Interviewer: The target, a histidine phosphatase family protein from Actinomycetes, has a lone tryptophan, and it sits in the binding site. How does our 94-residue minibinder meet it?
Target sequence: GGESFDACARRARSARDRLLAAYPGQTVLVVTHVTPIKLMVRGVLQAPMSSMFRMELSSASITEIHWYADGLASLKSFNLQPS
Starting binder: MRAIIFMPDVNDPELTEKNGKKALEIFKKSAKESLGYSPEKGGKYIIAYLDDEELEVYEIPDASKDVDKEIIKLVLELSKKLKKKLKELAEKNQ

This is the structural model for those sequences.
Amino acid sequence: GGESFDACARRARSARDRLLAAYPGQTVLVVTHVTPIKLMVRGVLQAPMSSMFRMELSSASITEIHWYADGLASLKSFNLQPS
Amino acid sequence: MRAIIFMPDVNDPELTEKNGKKALEIFKKSAKESLGYSPEKGGKYIIAYLDDEELEVYEIPDASKDVDKEIIKLVLELSKKLKKKLKELAEKNQ
Repeated sequence: GGESFDACARRARSARDRLLAAYPGQTVLVVTHVTPIKLMVRGVLQAPMSSMFRMELSSASITEIHWYADGLASLKSFNLQPS
Repeated sequence: MRAIIFMPDVNDPELTEKNGKKALEIFKKSAKESLGYSPEKGGKYIIAYLDDEELEVYEIPDASKDVDKEIIKLVLELSKKLKKKLKELAEKNQ
């Protein structure tokens, strides 16, 4: 079967860390899938893993996260859909 | 770092993968095409594709200083296209 939430979370964090190191202060367009996105949002909000069942993402949605060099982060938009 | 994250997933794994790769190609093409219209250079489009096993990163240099606004525009247009495609598939099955 698929990747566990913990394994996916580690991979998502690794990807985030690589991007943040390479592109501090810059904008990156990310194409990825529902589970990595939810795990990234969960990490930003410092929420328990059960929060994975409390989030819904629509097909073709846009989520915006700001990650800062000091380790802080903010969820700017979640599941934005064009009108 | 500002991350603008596009999700191509649908309820079909093969279509989800196809949508993700198509989205990546559309973003790369659109970024390259915009290079001819920007009067002020100094930006670059940075596009990442993250799937189960790897992170792929593409840089498109010599972009507009307004790269942030342009990226949002491209992502919104792709979102509209995917939604339209899903609606067409639903109508075809009636």

Designer: The binder's M1 and A3 rest against that tryptophan, W67. They belong to its first strand, which forms backbone hydrogen bonds with the target's V28 to T32 on one side and A60 to W67 on the other. Its second strand pairs with target L29 and V31. Every structure and binding effect here is a model's prediction, with no assay behind it.

Interviewer: The first trial puts I46->D and A48->L into the binder's second strand. What happens?

Designer: Computed binding goes down sharply. I46 lies against target Y23, Q26 and V28, whereas aspartate only grazes Y23. L48 keeps alanine's contact with target L19, but both positions lose their backbone bonds to the target strand. A charge in a greasy patch or extra bulk could each disrupt that pairing.

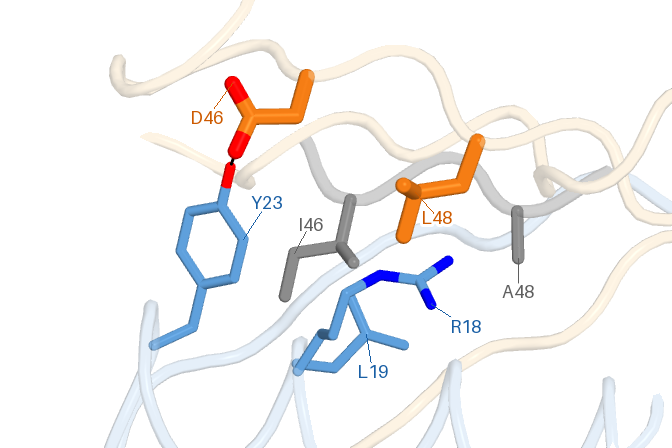
A48->L and I46->D near target R18, L19 and Y23, with the old binder laid onto the new pose, old side chains gray, new ones orange and target residues blue. Here and below, any dashes link polar atoms that lie close in one sampled model; a bond that most other predictions lack is treated as absent in the text.

Interviewer: What about D9->A in a binder loop, with L76->W in the second helix?

Designer: The pair underperforms in silico. D9 hydrogen-bonds to target H33, V34 and S59, while alanine merely brushes S59. W76 keeps leucine's contacts with target I62 and P82 and adds L80 and Q81. The lost polar bonds may outweigh that gain, though neither mutation is tested alone.

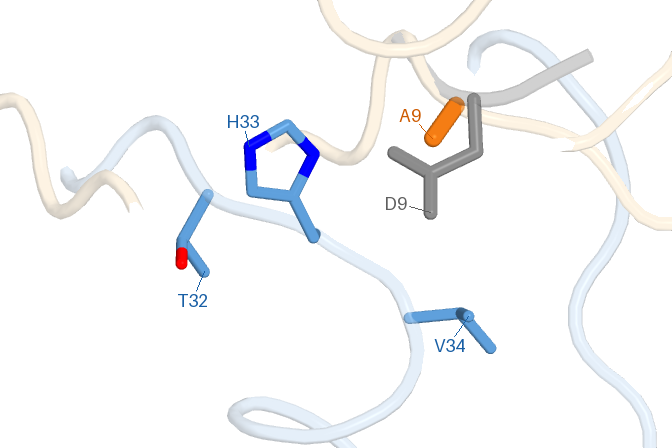
D9->A beside target T32, H33 and V34.

Interviewer: And F6->K, in the binder's first strand?

Designer: It is predicted to be beneficial and becomes the incumbent. F6 touches target A60 and pairs its backbone with V30 and T32. K6 instead pairs with A60 and S61 and lies against V34 and I37, a place the binder's M7 held. The strand has apparently slipped in register, and the first helix gains contacts with target A60 and I62. The benefit may owe more to this rearrangement than to the charge.

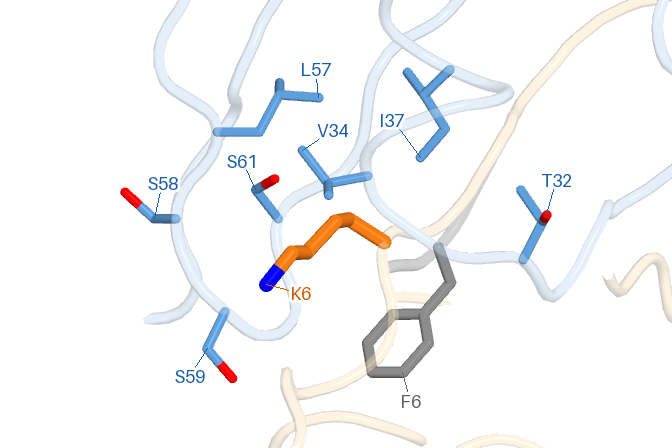
F6->K among target T32, V34, I37, L57, S58, S59 and S61.

Interviewer: With K6 in place, how does the binder's A3->I fare?

Designer: The calculation finds it neutral, so A3 stays. In this pose alanine has a backbone bond to target V30. Isoleucine makes only glancing contact with target V28, V30 and T63 to I65, so its added bulk seems to find no snug home.

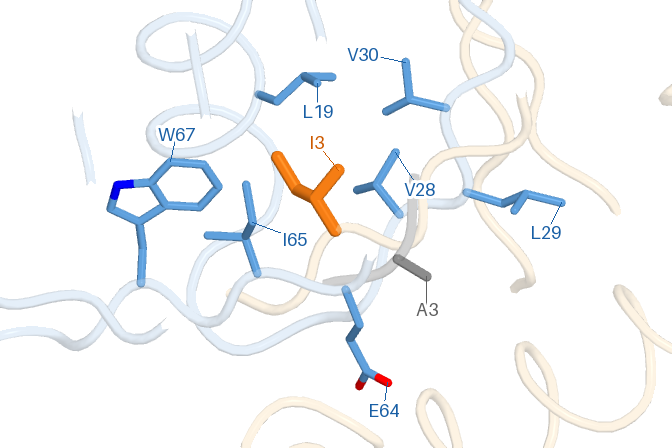
A3->I among target L19, V28, L29, V30, E64, I65 and W67.

Interviewer: Does F27->M, in the binder's first helix, matter?

Designer: Predicted affinity is about the same, and F27 is kept. Both side chains cover target T27, V28 and L29, suggesting that a flexible hydrophobic group serves there as well as a ring.

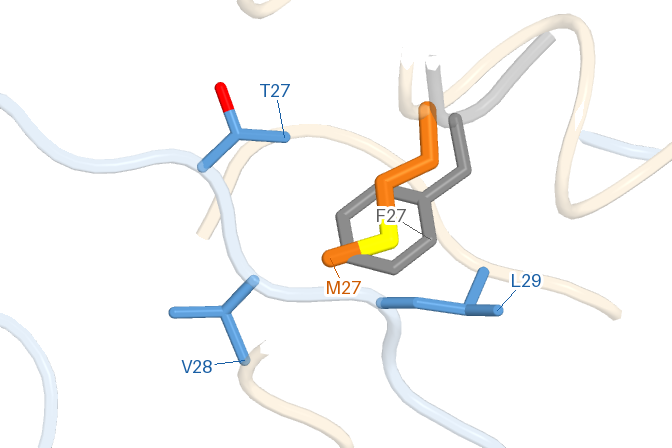
F27->M against target T27, V28 and L29.

Interviewer: What comes of R2->K with M7->L, both in the first strand?

Designer: Together they are disfavored by the calculation. K2 retains arginine's contacts with target T27, H66 and the V28 backbone. L7 keeps methionine's contact with target V31 and its backbone bond to T32, but otherwise fits less closely against T32. Such small differences do not clearly explain the drop.

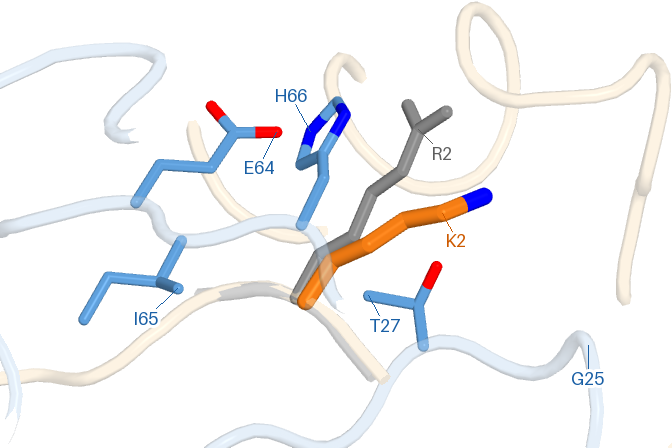
R2->K near target G25, T27, E64, I65 and H66.

Interviewer: Next come D12->S in a binder loop and Y49->F in the second strand.

Designer: Predicted affinity is much lower. D12's faint contact with target S59 disappears, while F49 sits more firmly on target V31 than tyrosine does. Elsewhere the binder's L15, A48 and V75 lose target contacts, so the cost may be indirect, and I cannot assign it to either mutation.

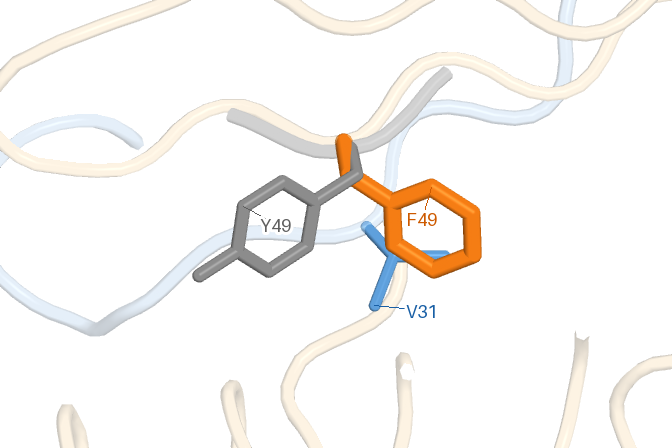
Y49->F beside target V31.

Interviewer: What if the binder takes M7->L with D62->Y?

Designer: That combination outperforms the incumbent in silico and replaces it. Position 7 leaves target V31 and T32 to nestle among H33, V34, I37 and L57, pairing with A60 and S61 as in the starting register. Leucine plausibly suits that largely hydrophobic pocket. The binder's position 62 has no lasting target contact with either residue. Still, M7->L was also in a disfavored pair, so it cannot claim the credit alone.

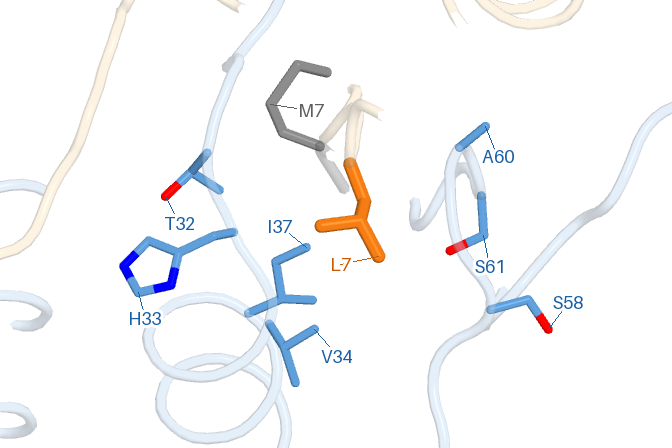
M7->L among target T32, H33, V34, I37, S58, A60 and S61.

Interviewer: The binder now carries K6, L7 and Y62. How does D9->Y do?

Designer: It is predicted to be strongly deleterious. Aspartate touches target S59, and tyrosine reaches both S59 and A60. However, the binder's L15 loses target A60, its N19 loses P82, and its S34 loses a hydrogen bond to T27. The ring may crowd the first helix away.

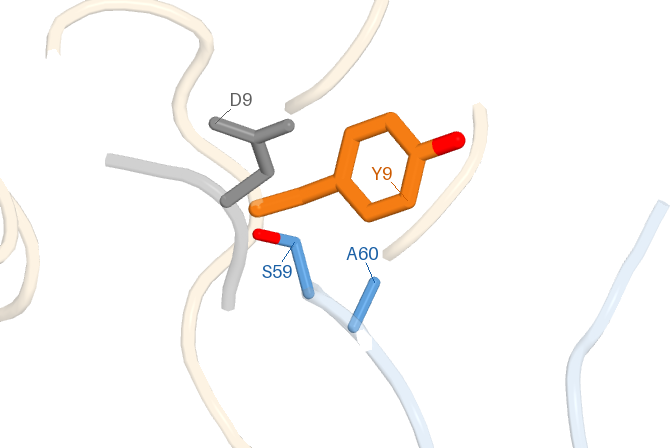
D9->Y next to target S59 and A60.

Interviewer: And L35->V, in another binder loop?

Designer: Computed binding falls steeply. L35 rests on target G25 and forms a backbone bond with it, while valine holds no stable contact. The binder's L15 and N19 also leave target A60. A shorter side chain that branches next to the backbone may not support this loop's shape.

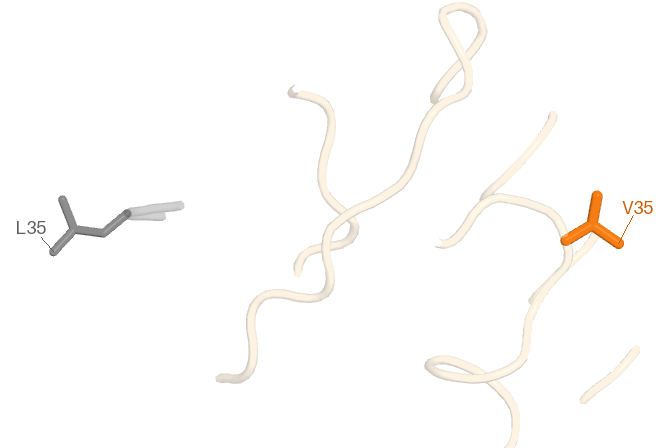
L35->V, with the old binder laid onto the new pose and no target residue close enough to draw.

Interviewer: What about D51->L in a binder loop, plus E59->F in the third strand?

Designer: The calculation heavily disfavors them, and it cannot place this binder with confidence. In the incumbent, D51 grazes target H33 and E59 hydrogen-bonds to target Y23. Phenylalanine's side chain cannot make that bond, but without a reliable structure the cause remains uncertain.

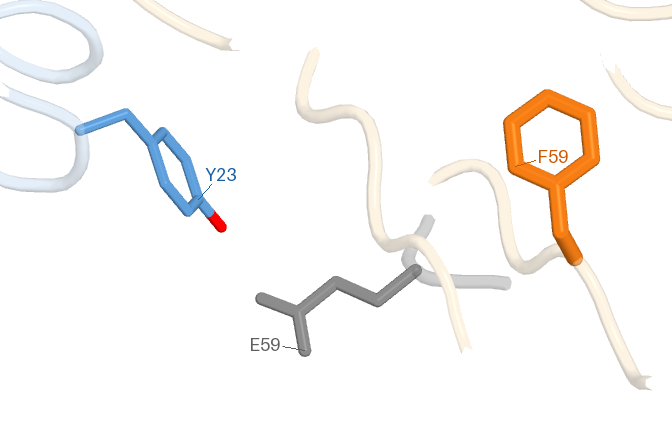
E59->F near target Y23, with the variant laid onto the earlier design's pose.

Interviewer: Back by the tryptophan, what does the binder's M1->L do?

Designer: Predicted affinity is lower. Both residues touch target L19, L20, V28 and W67 and keep the backbone bond to W67. Farther along, amid some gains, the binder's I4 loses target E64 and its I5 loses V30 and T63. Perhaps unbranched methionine lets the strand settle better.

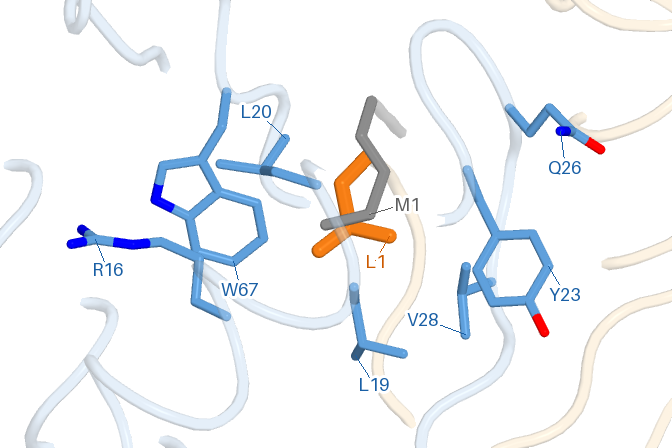
M1->L among target R16, L19, L20, Y23, Q26, V28 and W67.

Interviewer: Suppose R2->K is paired with D66->G, in a binder loop.

Designer: Computed binding goes down. Lysine keeps the contacts with target T27, H66 and V28 but loses the backbone bond to Q26. The binder's A3 also switches its backbone partner from target I65 to V30. Position 66 of the binder stays clear of the target either way. Both trials containing K2 fall short, which casts suspicion on it without isolating it.

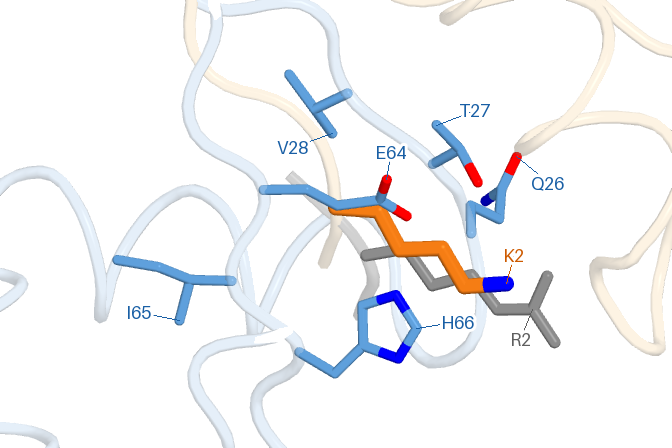
R2->K near target Q26, T27, V28, E64, I65 and H66.

Interviewer: What about K6->F, which restores the binder's original residue?

Designer: It is favored by the calculation and gives a new incumbent. Both residues pair with target V30 and T32. Lysine's hydrogen bond to the target A60 backbone gives way to a ring lying against A60, and the binder's L7 gains target S59. Since the opposite mutation was favored earlier, the preference seems to depend on context: with L7 and Y62 present, lysine no longer comes with a shifted register.

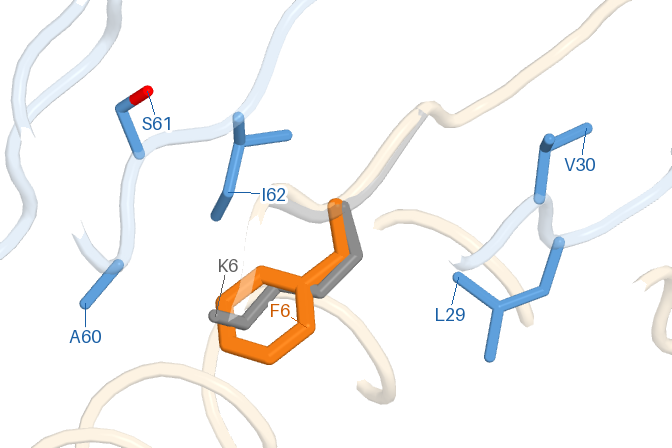
K6->F among target L29, V30, A60, S61 and I62.

Interviewer: How does A31->I, in the binder's first helix, compare?

Designer: It underperforms badly in silico. Alanine just brushes target T27, and isoleucine has no persistent contact. The binder's R2 gains a salt bridge to target E64, but its L7 and D9 lose S59 and its L15 loses A60. The added bulk may displace the helix.

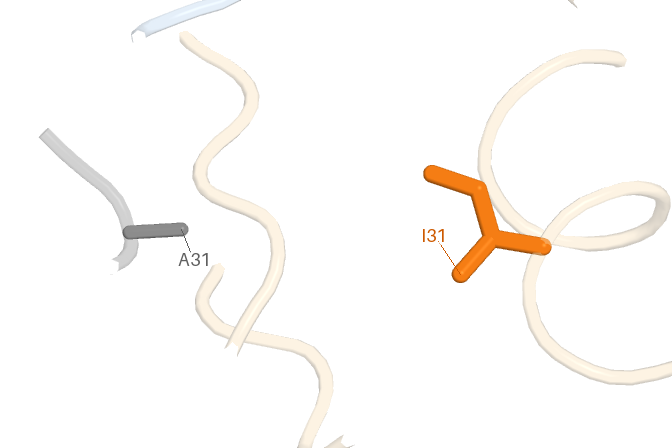
A31->I, with the old binder laid onto the new pose and no target residue close enough to draw.

Interviewer: And P8->W, just after the binder's first strand?

Designer: Computed binding drops a long way. Proline sits against target V31, and tryptophan finds no lasting partner. Proline's compact, rigid ring probably shapes the exit from the strand in a way that a large aromatic cannot.

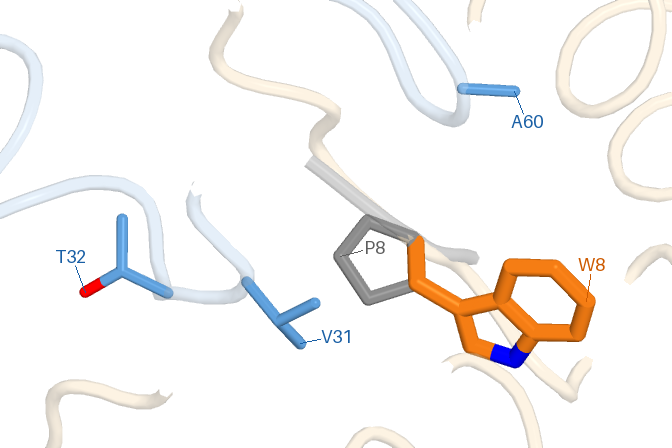
P8->W near target V31, T32 and A60.

Interviewer: Which design is best overall?

Designer: The one from the K6->F trial, which differs from the start only by M7->L and D62->Y. Its predicted affinity is far higher than the starting binder's, and its modelled interface is confident.
Final binder: MRAIIFLPDVNDPELTEKNGKKALEIFKKSAKESLGYSPEKGGKYIIAYLDDEELEVYEIPYASKDVDKEIIKLVLELSKKLKKKLKELAEKNQ

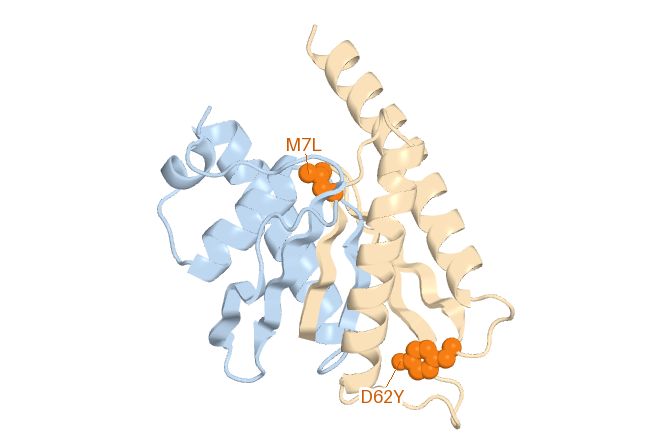
The final complex, target pale blue and binder pale orange, with side chains that differ from the start as orange spheres.

Interviewer: So what does this target want from a binder?

Designer: The predictions favor backbone pairing along two target strands, backed by well-fitted hydrophobic side chains. On the binder, that means methionine at 1 beside target W67, I5 against V30 and I65, and leucine at 7 against V34 and I37. L7 is favored in company with Y62, whose role the contacts leave unexplained, and in that setting phenylalanine is preferred at 6. Hydrophobic I46 and small A48 go with intact pairing of the second strand, while position 27 accepts phenylalanine or methionine.

Around that core, the predictions favor keeping the binder's P8 on target V31, D9 by S59 and L35 by G25 and, more tentatively, R2 by T27 and E59 bonded to Y23. They disfavor large side chains at 8, 9 and 31, branching at 1, valine at 35, and combining a charge at 46 with bulk at 48.